A phenylalanine on a helix of the target, a thioesterase from an Acidobacteriota bacterium, marks one end of a site that mixes hydrophobic side chains with arginines. A 92-residue minibinder meets this site with two helices.

Target sequence: MLLLFRFLRVVIASIFRSRIDPLGESIVHFLVLPHDCDLNIHLNAGRYLSFMDVARIDLIGRTRLGRGLLKKGWRPIMGGCQVLYRREIRPFERFRIRSRVIGWDEKWFYLEHIAEKGADTFCAKATVRTLIRGKSGNVKPQDVLALVGAEGLRSPEYETF

Starting binder: SIEDELELLMKIIKLLFRLAKKDYRKGQKVVNKYFDRKLKKADDKEEKEKIKKERKKGKALLKDDYNEDIEELRRPRKKVKILMKKEKKKEK

This is the structural model for those sequences.
């Protein structure tokens, strides 16, 4: 499947999907094809990250942060990613990625992506550290949350590391 | 203008419908190639029949994935059409 098509489709669709809370969960479903897999056997690690990038777009769109970021010209920049792989995903398997903001400090947002087969089969988890870059420098998470009226929201407790 | 933005958005959505079909056709080629290779390697009749059943399931999954892509684009298209009608009424 064309990666650019998948990104553009999710951008458009997420704008028109129902809004979720800034701390809410986005769910996106995928079908794995042989060309997504190492030697056509199991889903490639780099391809996992690409699917997670698509899922993150849905999260940003559905929380309406994406529209605010675009209006301000603010850019999300990934500052780090940690992935735990537990189970492989094979060609012609469907899986979903559940994505959410798990917390923030004065500089970074922390996001979580969980890849699952079916309802309960855990396959992989990524924790992503993201900052928002504005025209004059980094934008604090509270100012980003103000884009959707959530500037008074306290960060949940989250595990680092 | 708002009308110009809506027209561009509609063009993008229509392009996405065409790209979804193109993506599906590419997926069909991928599925056929993958299973043709597996069938060539199969030694006995029972293994070949199992692979053919897997091919049928794979083709059905690909079609379902395409239908989901199309369905996700229908709501944006409908909403943009409604908004375009509202903007034309304001001009009168």
């Amino acid at each position: 499947m064309l990666l650019l098509f998948r990104f553009l489709r999710v951008v458009i669709a997420s704008i028109f999907r129902s809004r979720i809370d800034p701390l809410g969960e986005s769910i996106v479903h995928f079908l794995v094809l042989p060309h997504d897999c190492d030697l056509n056997i199991h889903l490639n690690a780099g391809r996992y990250l690409s699917f997670m990038d698509v899922a993150r777009i849905d999260l940003i769109g559905r929380t309406r942060l994406g529209r605010g970021l675009l209006k301000k010209g603010w850019r999300p920049i990934m500052g780090g990613c940690q992935v735990l792989y537990r189970r492989e995903i094979r060609p012609f398997e469907r899986f979903r990625i559940r994505s959410r903001v798990i917390g923030w400090d004065e500089k970074w947002f922390y996001l979580e992506h969980i890849a699952e087969k079916g309802a309960d089969t855990f396959c992989a988890k990524a924790t992503v550290r993201t900052l928002i870059r504005g025209k004059s420098g980094n934008v604090k998470p509270q100012d980003v949350l103000a884009l959707v009226g959530a500037e008074g929201l306290r960060s949940p407790e989250y595990e680092t590391f | 203008s708002i009308e110009d933005e809506l027209e561009l958005l509609m063009k993008i959505i229509k392009l996405l419908f065409r790209l979804a079909k193109k993506d599906y056709r590419k997926g069909q080629k991928v599925v056929n190639k993958y299973f043709d290779r597996k069938l060539k390697k199969a030694d006995d009749k029972e293994e070949k029949e199992k692979i053919k059943k897997e091919r049928k399931k794979g083709k059905a999954l690909l079609k379902d994935d395409y239908n989901e892509d199309i369905e996700e684009l229908r709501r944006p298209r409908k909403k943009v059409k409604i908004l375009m009608k509202k903007e034309k009424k304001k001009e009168k």

Every structure described here, and every gain, loss or lack of change, is computed rather than measured. Each design mutates the parent, the best binder so far, and is compared with it.

## Design 1

With A20I and E68H, predicted affinity falls sharply. Binder Ala20 rests against target Phe5, whereas the larger isoleucine meets Arg9, and two other binder residues lose Phe5. Crowding is a plausible cause, although binder His68 also gives up a salt bridge to target Arg94.

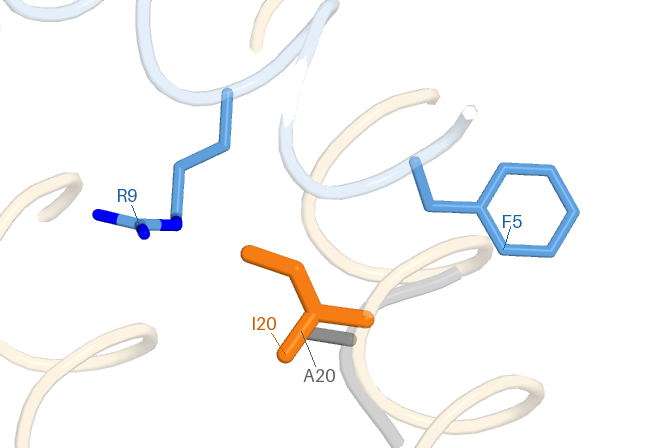
A20I, with the old side chain gray, the new one orange, and target Phe5 and Arg9 blue. Throughout, dashed lines are the polar contacts of just the one model drawn; the description keeps to bonds found in a majority of the models.

## Design 2

Predicted affinity falls with E68M, E72N and R75Q. The neutral replacements lose, respectively, a salt bridge to target Arg94, bridges to Arg9 and Arg17, and a hydrogen bond to the Phe16 backbone. Their separate costs are unresolved.

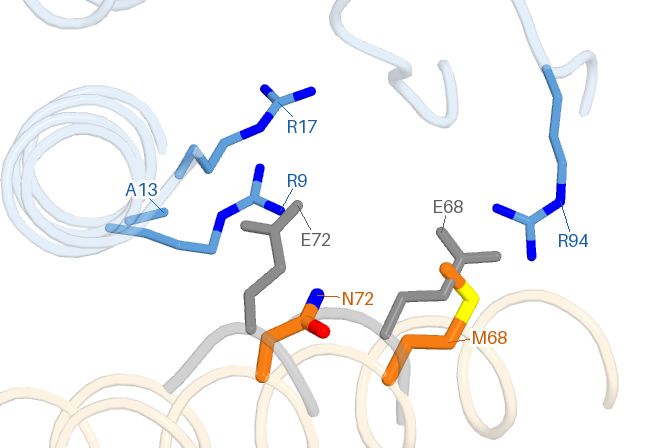
E72N and E68M with target Arg9, Ala13, Arg17 and Arg94.

## Design 3

D23H and V31T raise predicted affinity. Binder His23 keeps target Phe5 but leaves Met1, while Thr31 retains target Phe92. Nearby, the binder gains contact with target His35 and Pro91, though salt bridges are lost elsewhere. Histidine may suit an aromatic neighbour better than aspartate does, but neither mutation is isolated. Both carry forward in the new parent.

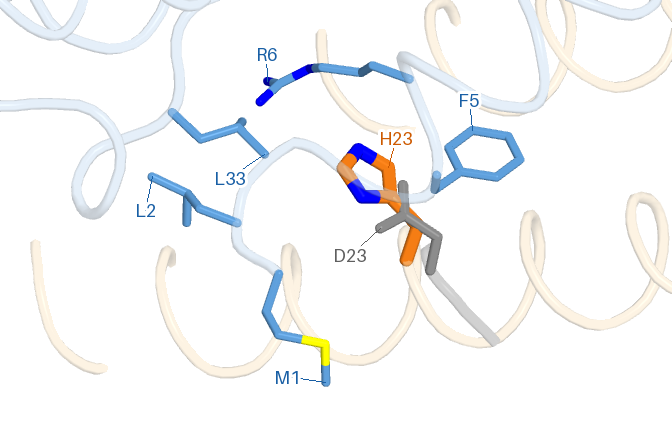
D23H with target Met1, Leu2, Phe5, Arg6 and Leu33.

## Design 4

H23Q, F35V and D65V bring a large fall in predicted affinity. Binder Gln23 and Val65 still touch target Phe5 and Leu31, respectively, but Val35 no longer reaches target Phe92. The lost aromatic packing may contribute.

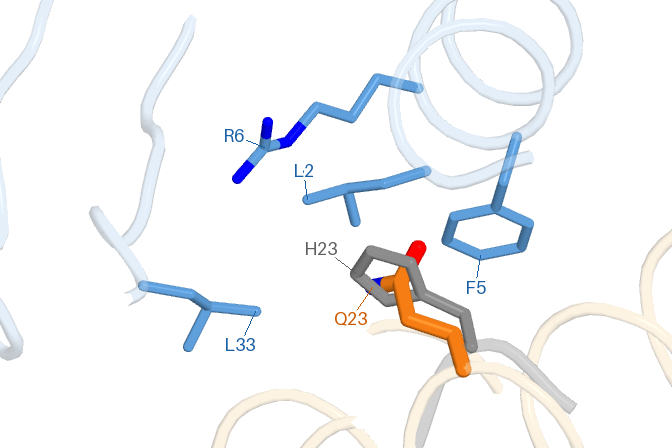
H23Q with target Leu2, Phe5, Arg6 and Leu33.

## Design 5

Y34F and P76Y leave predicted affinity about level, and the parent stays. Binder Phe34 keeps all the tyrosine's partners, suggesting that the ring matters more than its hydroxyl. Binder Tyr76 adds target Ala13 to the proline's contacts, without evident net benefit.

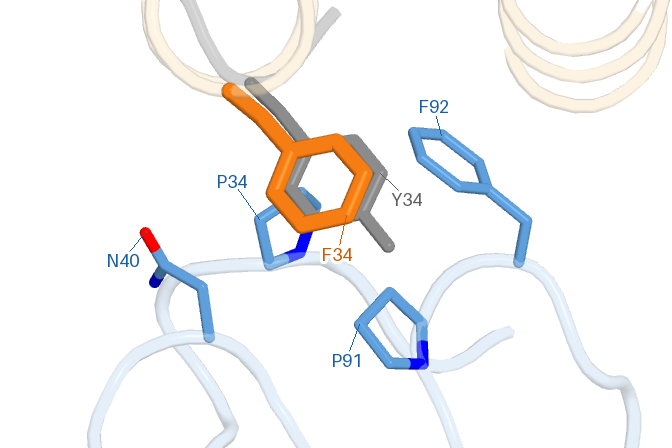
Y34F with target Pro34, Asn40, Pro91 and Phe92.

## Design 6

After E68A and R75Y, predicted affinity is essentially unchanged, and neither is kept. Binder Ala68 loses the bridge to target Arg94, while Tyr75 settles against target Phe16. Either both effects are small or they cancel.

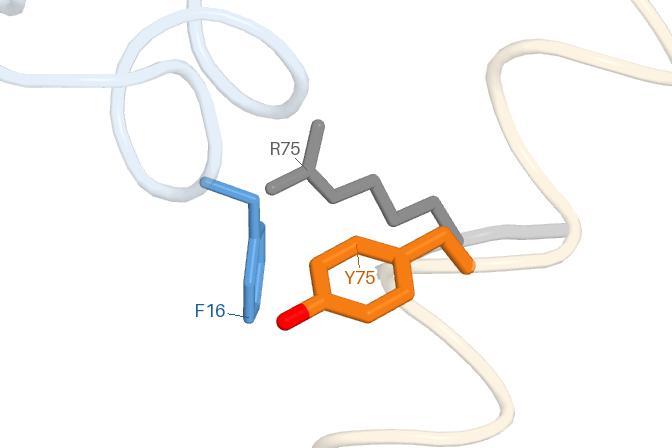
R75Y with target Phe16.

## Design 7

Predicted affinity falls steeply with L9R, L19V and D65R. Binder Arg65 puts a positive charge near target Arg9 and Arg94, where repulsion probably outweighs its new hydrogen bond to the target's His29 backbone. Binder position 9 also loses target Phe16, whereas Val19 keeps target Phe5.

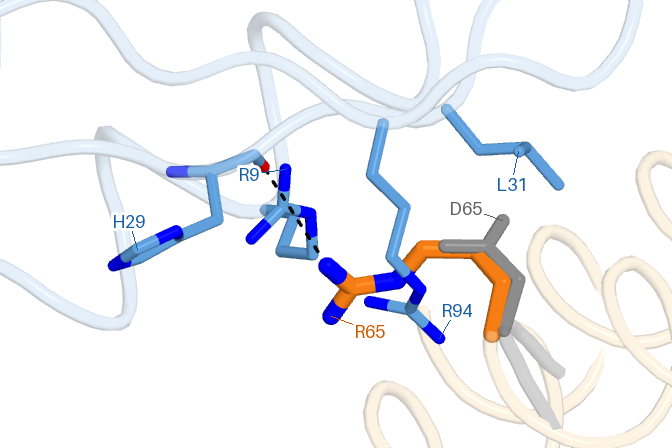
D65R with target Arg9, His29, Leu31 and Arg94.

## Design 8

L9Y and L16Q lower predicted affinity greatly. Binder Tyr9 preserves contact with target Phe16. Binder Gln16 hydrogen-bonds to the target's Leu8 backbone but loses Phe5 and Arg9, suggesting that an amide substitutes poorly for leucine in this largely nonpolar patch.

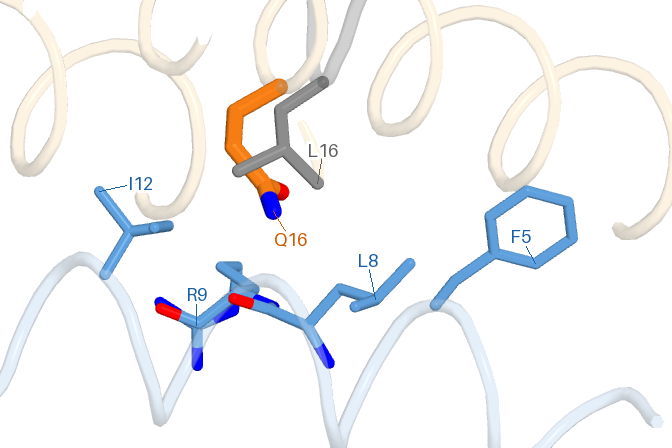
L16Q with target Phe5, Leu8, Arg9 and Ile12.

## Design 9

When D69E accompanies R75Y, predicted affinity falls. Binder Glu69 keeps target Phe5 and the Arg9 salt bridge, and the tyrosine again lies against target Phe16. These contacts do not explain the decline.

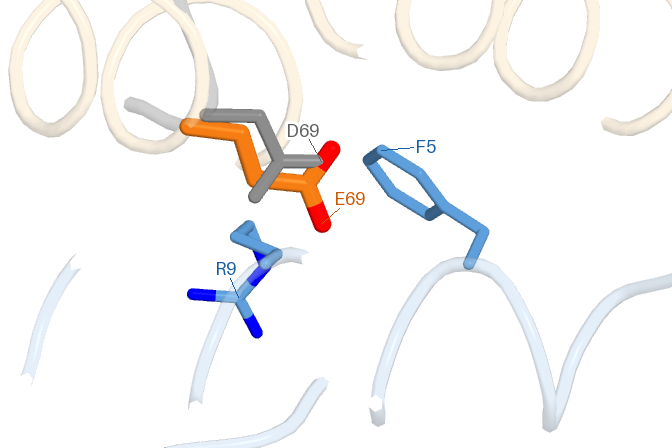
D69E with target Phe5 and Arg9.

## Design 10

With A20F, Y34F and L61F, predicted affinity falls far below the parent's. The binder cannot be placed reliably, so its new contacts are unknown. Because Y34F is tolerated in design 5, suspicion rests on the added bulk at binder positions 20 and 61.

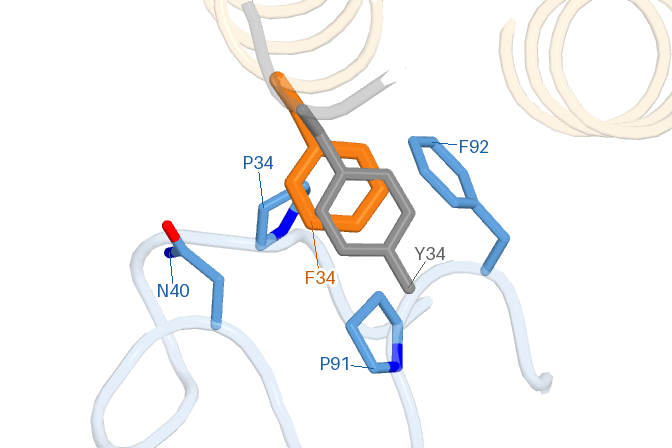
Y34F with target Pro34, Asn40, Pro91 and Phe92.

## Design 11

Y34W, L61F and E68Q send predicted affinity sharply down. Binder Trp34 retains the tyrosine's partners, but Phe61 loses target Phe92, and neighbouring binder Leu62 loses target Leu33. Binder Gln68 only grazes target Arg94. The larger side chains may disturb a close fit.

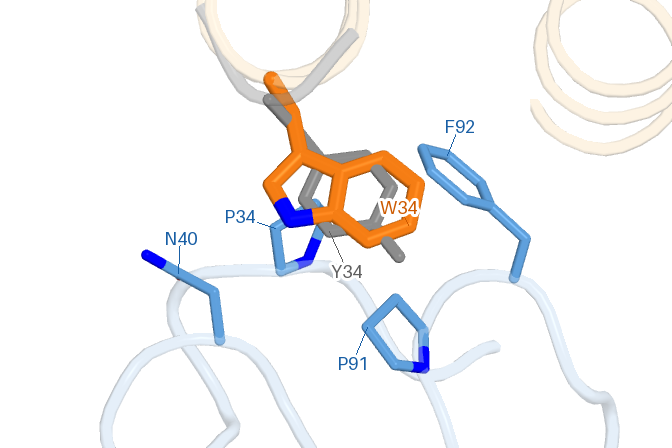
Y34W with target Pro34, Asn40, Pro91 and Phe92.

## Design 12

For Y34A with D65K, the fall in predicted affinity is large. Alanine gives up the ring's packing against target Pro34, Pro91 and Phe92, while lysine places a positive charge near target Arg9. Lost packing and repulsion could both contribute.

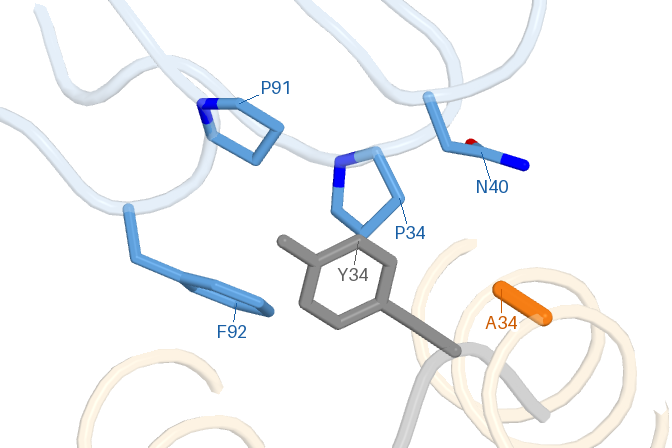
Y34A with target Pro34, Asn40, Pro91 and Phe92.

## Design 13

L9T and E68K hardly move predicted affinity, so the parent stands. Binder Thr9 loses target Phe16, and Lys68 approaches the like charge of target Arg94. Binder Asp64 now bridges to that arginine, which may compensate.

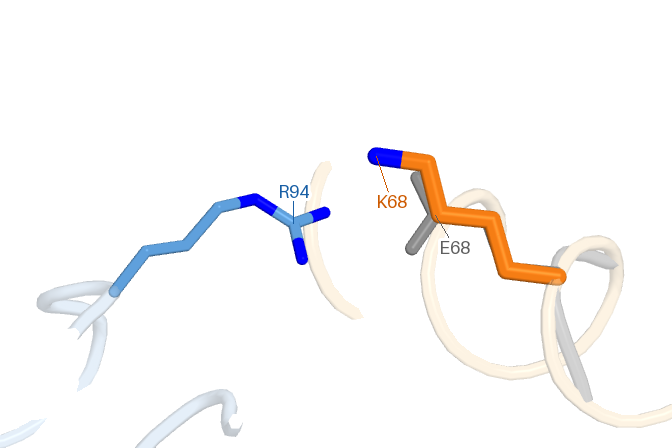
E68K with target Arg94.

## Design 14

Under V30Q, L61A and D65T, predicted affinity falls. Binder Gln30 and Thr65 form hydrogen bonds to target His35 and Arg94, respectively. However, the glutamine leaves target Pro34, and the alanine scarcely reaches Leu31 and Phe92. The polar gains apparently fail to repay the lost packing.

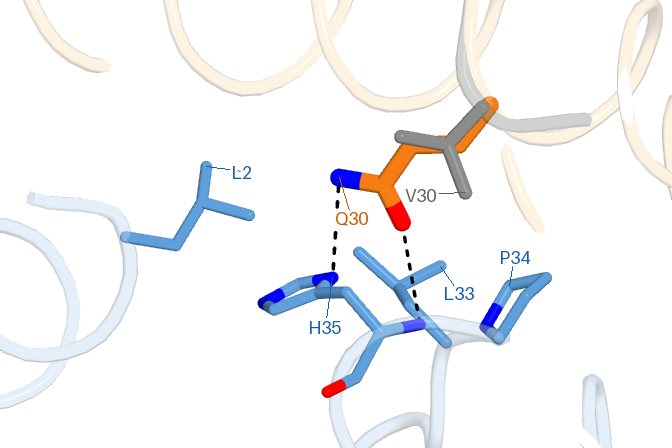
V30Q with target Leu2, Leu33, Pro34 and His35.

## Design 15

With D69N, P76Y and V80T, predicted affinity rises, and all three carry forward. Binder Tyr76 spans target Ile12, Ala13 and Phe16, while Thr80 only brushes that phenylalanine. Binder Asn69 keeps target Phe5 but loses the Arg9 bridge. Elsewhere, binder Leu9, Leu19 and Lys26 gain target Ile12, Leu4 and His35, respectively. Broader packing may explain the rise, but P76Y also appears in the neutral design 5, so credit belongs to the combination.

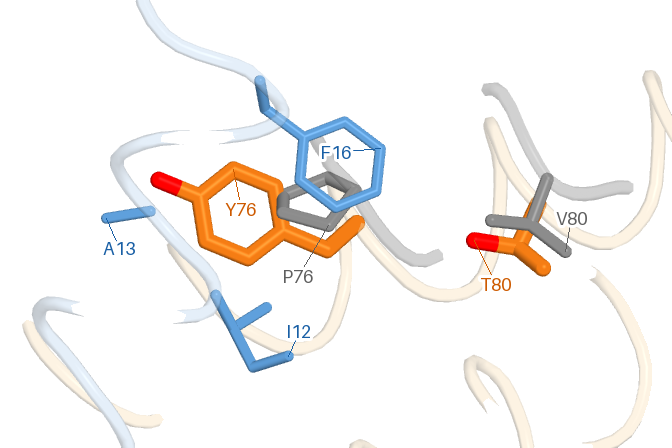
P76Y and V80T with target Ile12, Ala13 and Phe16.

## Design 16

L16K and Y76W make predicted affinity fall steeply. Both positions keep their partners, and the tryptophan adds target Arg9, so lost contacts are not the explanation. A likely cost is the lysine's charge among hydrophobic residues and beside that arginine, although the larger ring may contribute.

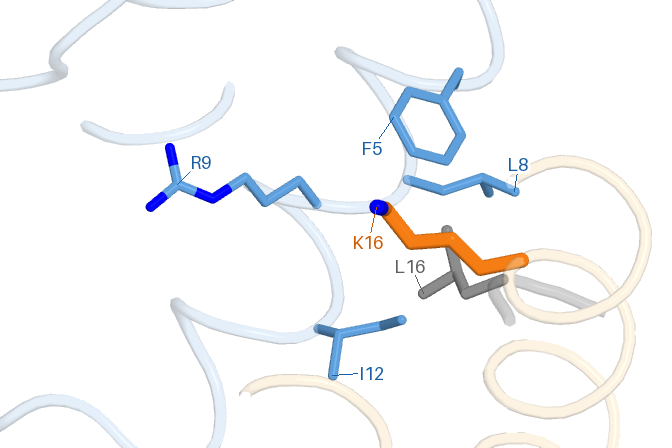
L16K with target Phe5, Leu8, Arg9 and Ile12.

## The resulting binder

Design 15 is the best overall. It carries D23H, V31T, D69N, P76Y and V80T, has a confidently modelled interface, and far exceeds the start in predicted affinity.

Final sequence: SIEDELELLMKIIKLLFRLAKKHYRKGQKVTNKYFDRKLKKADDKEEKEKIKKERKKGKALLKDDYNENIEELRRYRKKTKILMKKEKKKEK

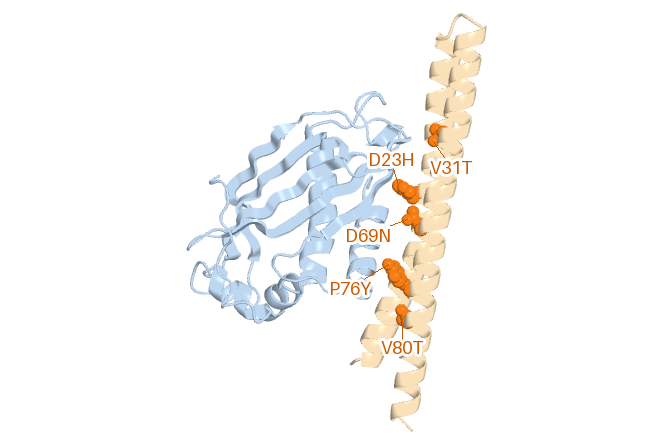
The final complex, with the target pale blue, the binder pale orange, and side chains that differ from the start as orange spheres.

The predictions favor closely fitted packing on two target patches. Along the target helix from Phe5 to Phe16, they favor a binder with leucine at 16, a small residue at 20, and the combination of Asn69, Tyr76 and Thr80. Around target Pro34 and Phe92, they favor tyrosine or phenylalanine at binder position 34, phenylalanine at 35, and moderate aliphatic side chains at 30 and 61. Binder His23 and Thr31, one on each patch, are favored as a pair.

Individual salt bridges appear less important, and binder position 68 tolerates even charge reversal. Because the mutations come in groups, these preferences remain inferences, but the predictions argue against polar or charged residues at binder position 16, bulk at 20 or 61, removal of the rings at 34 or 35, and positive charge at 65, beside the target's arginines.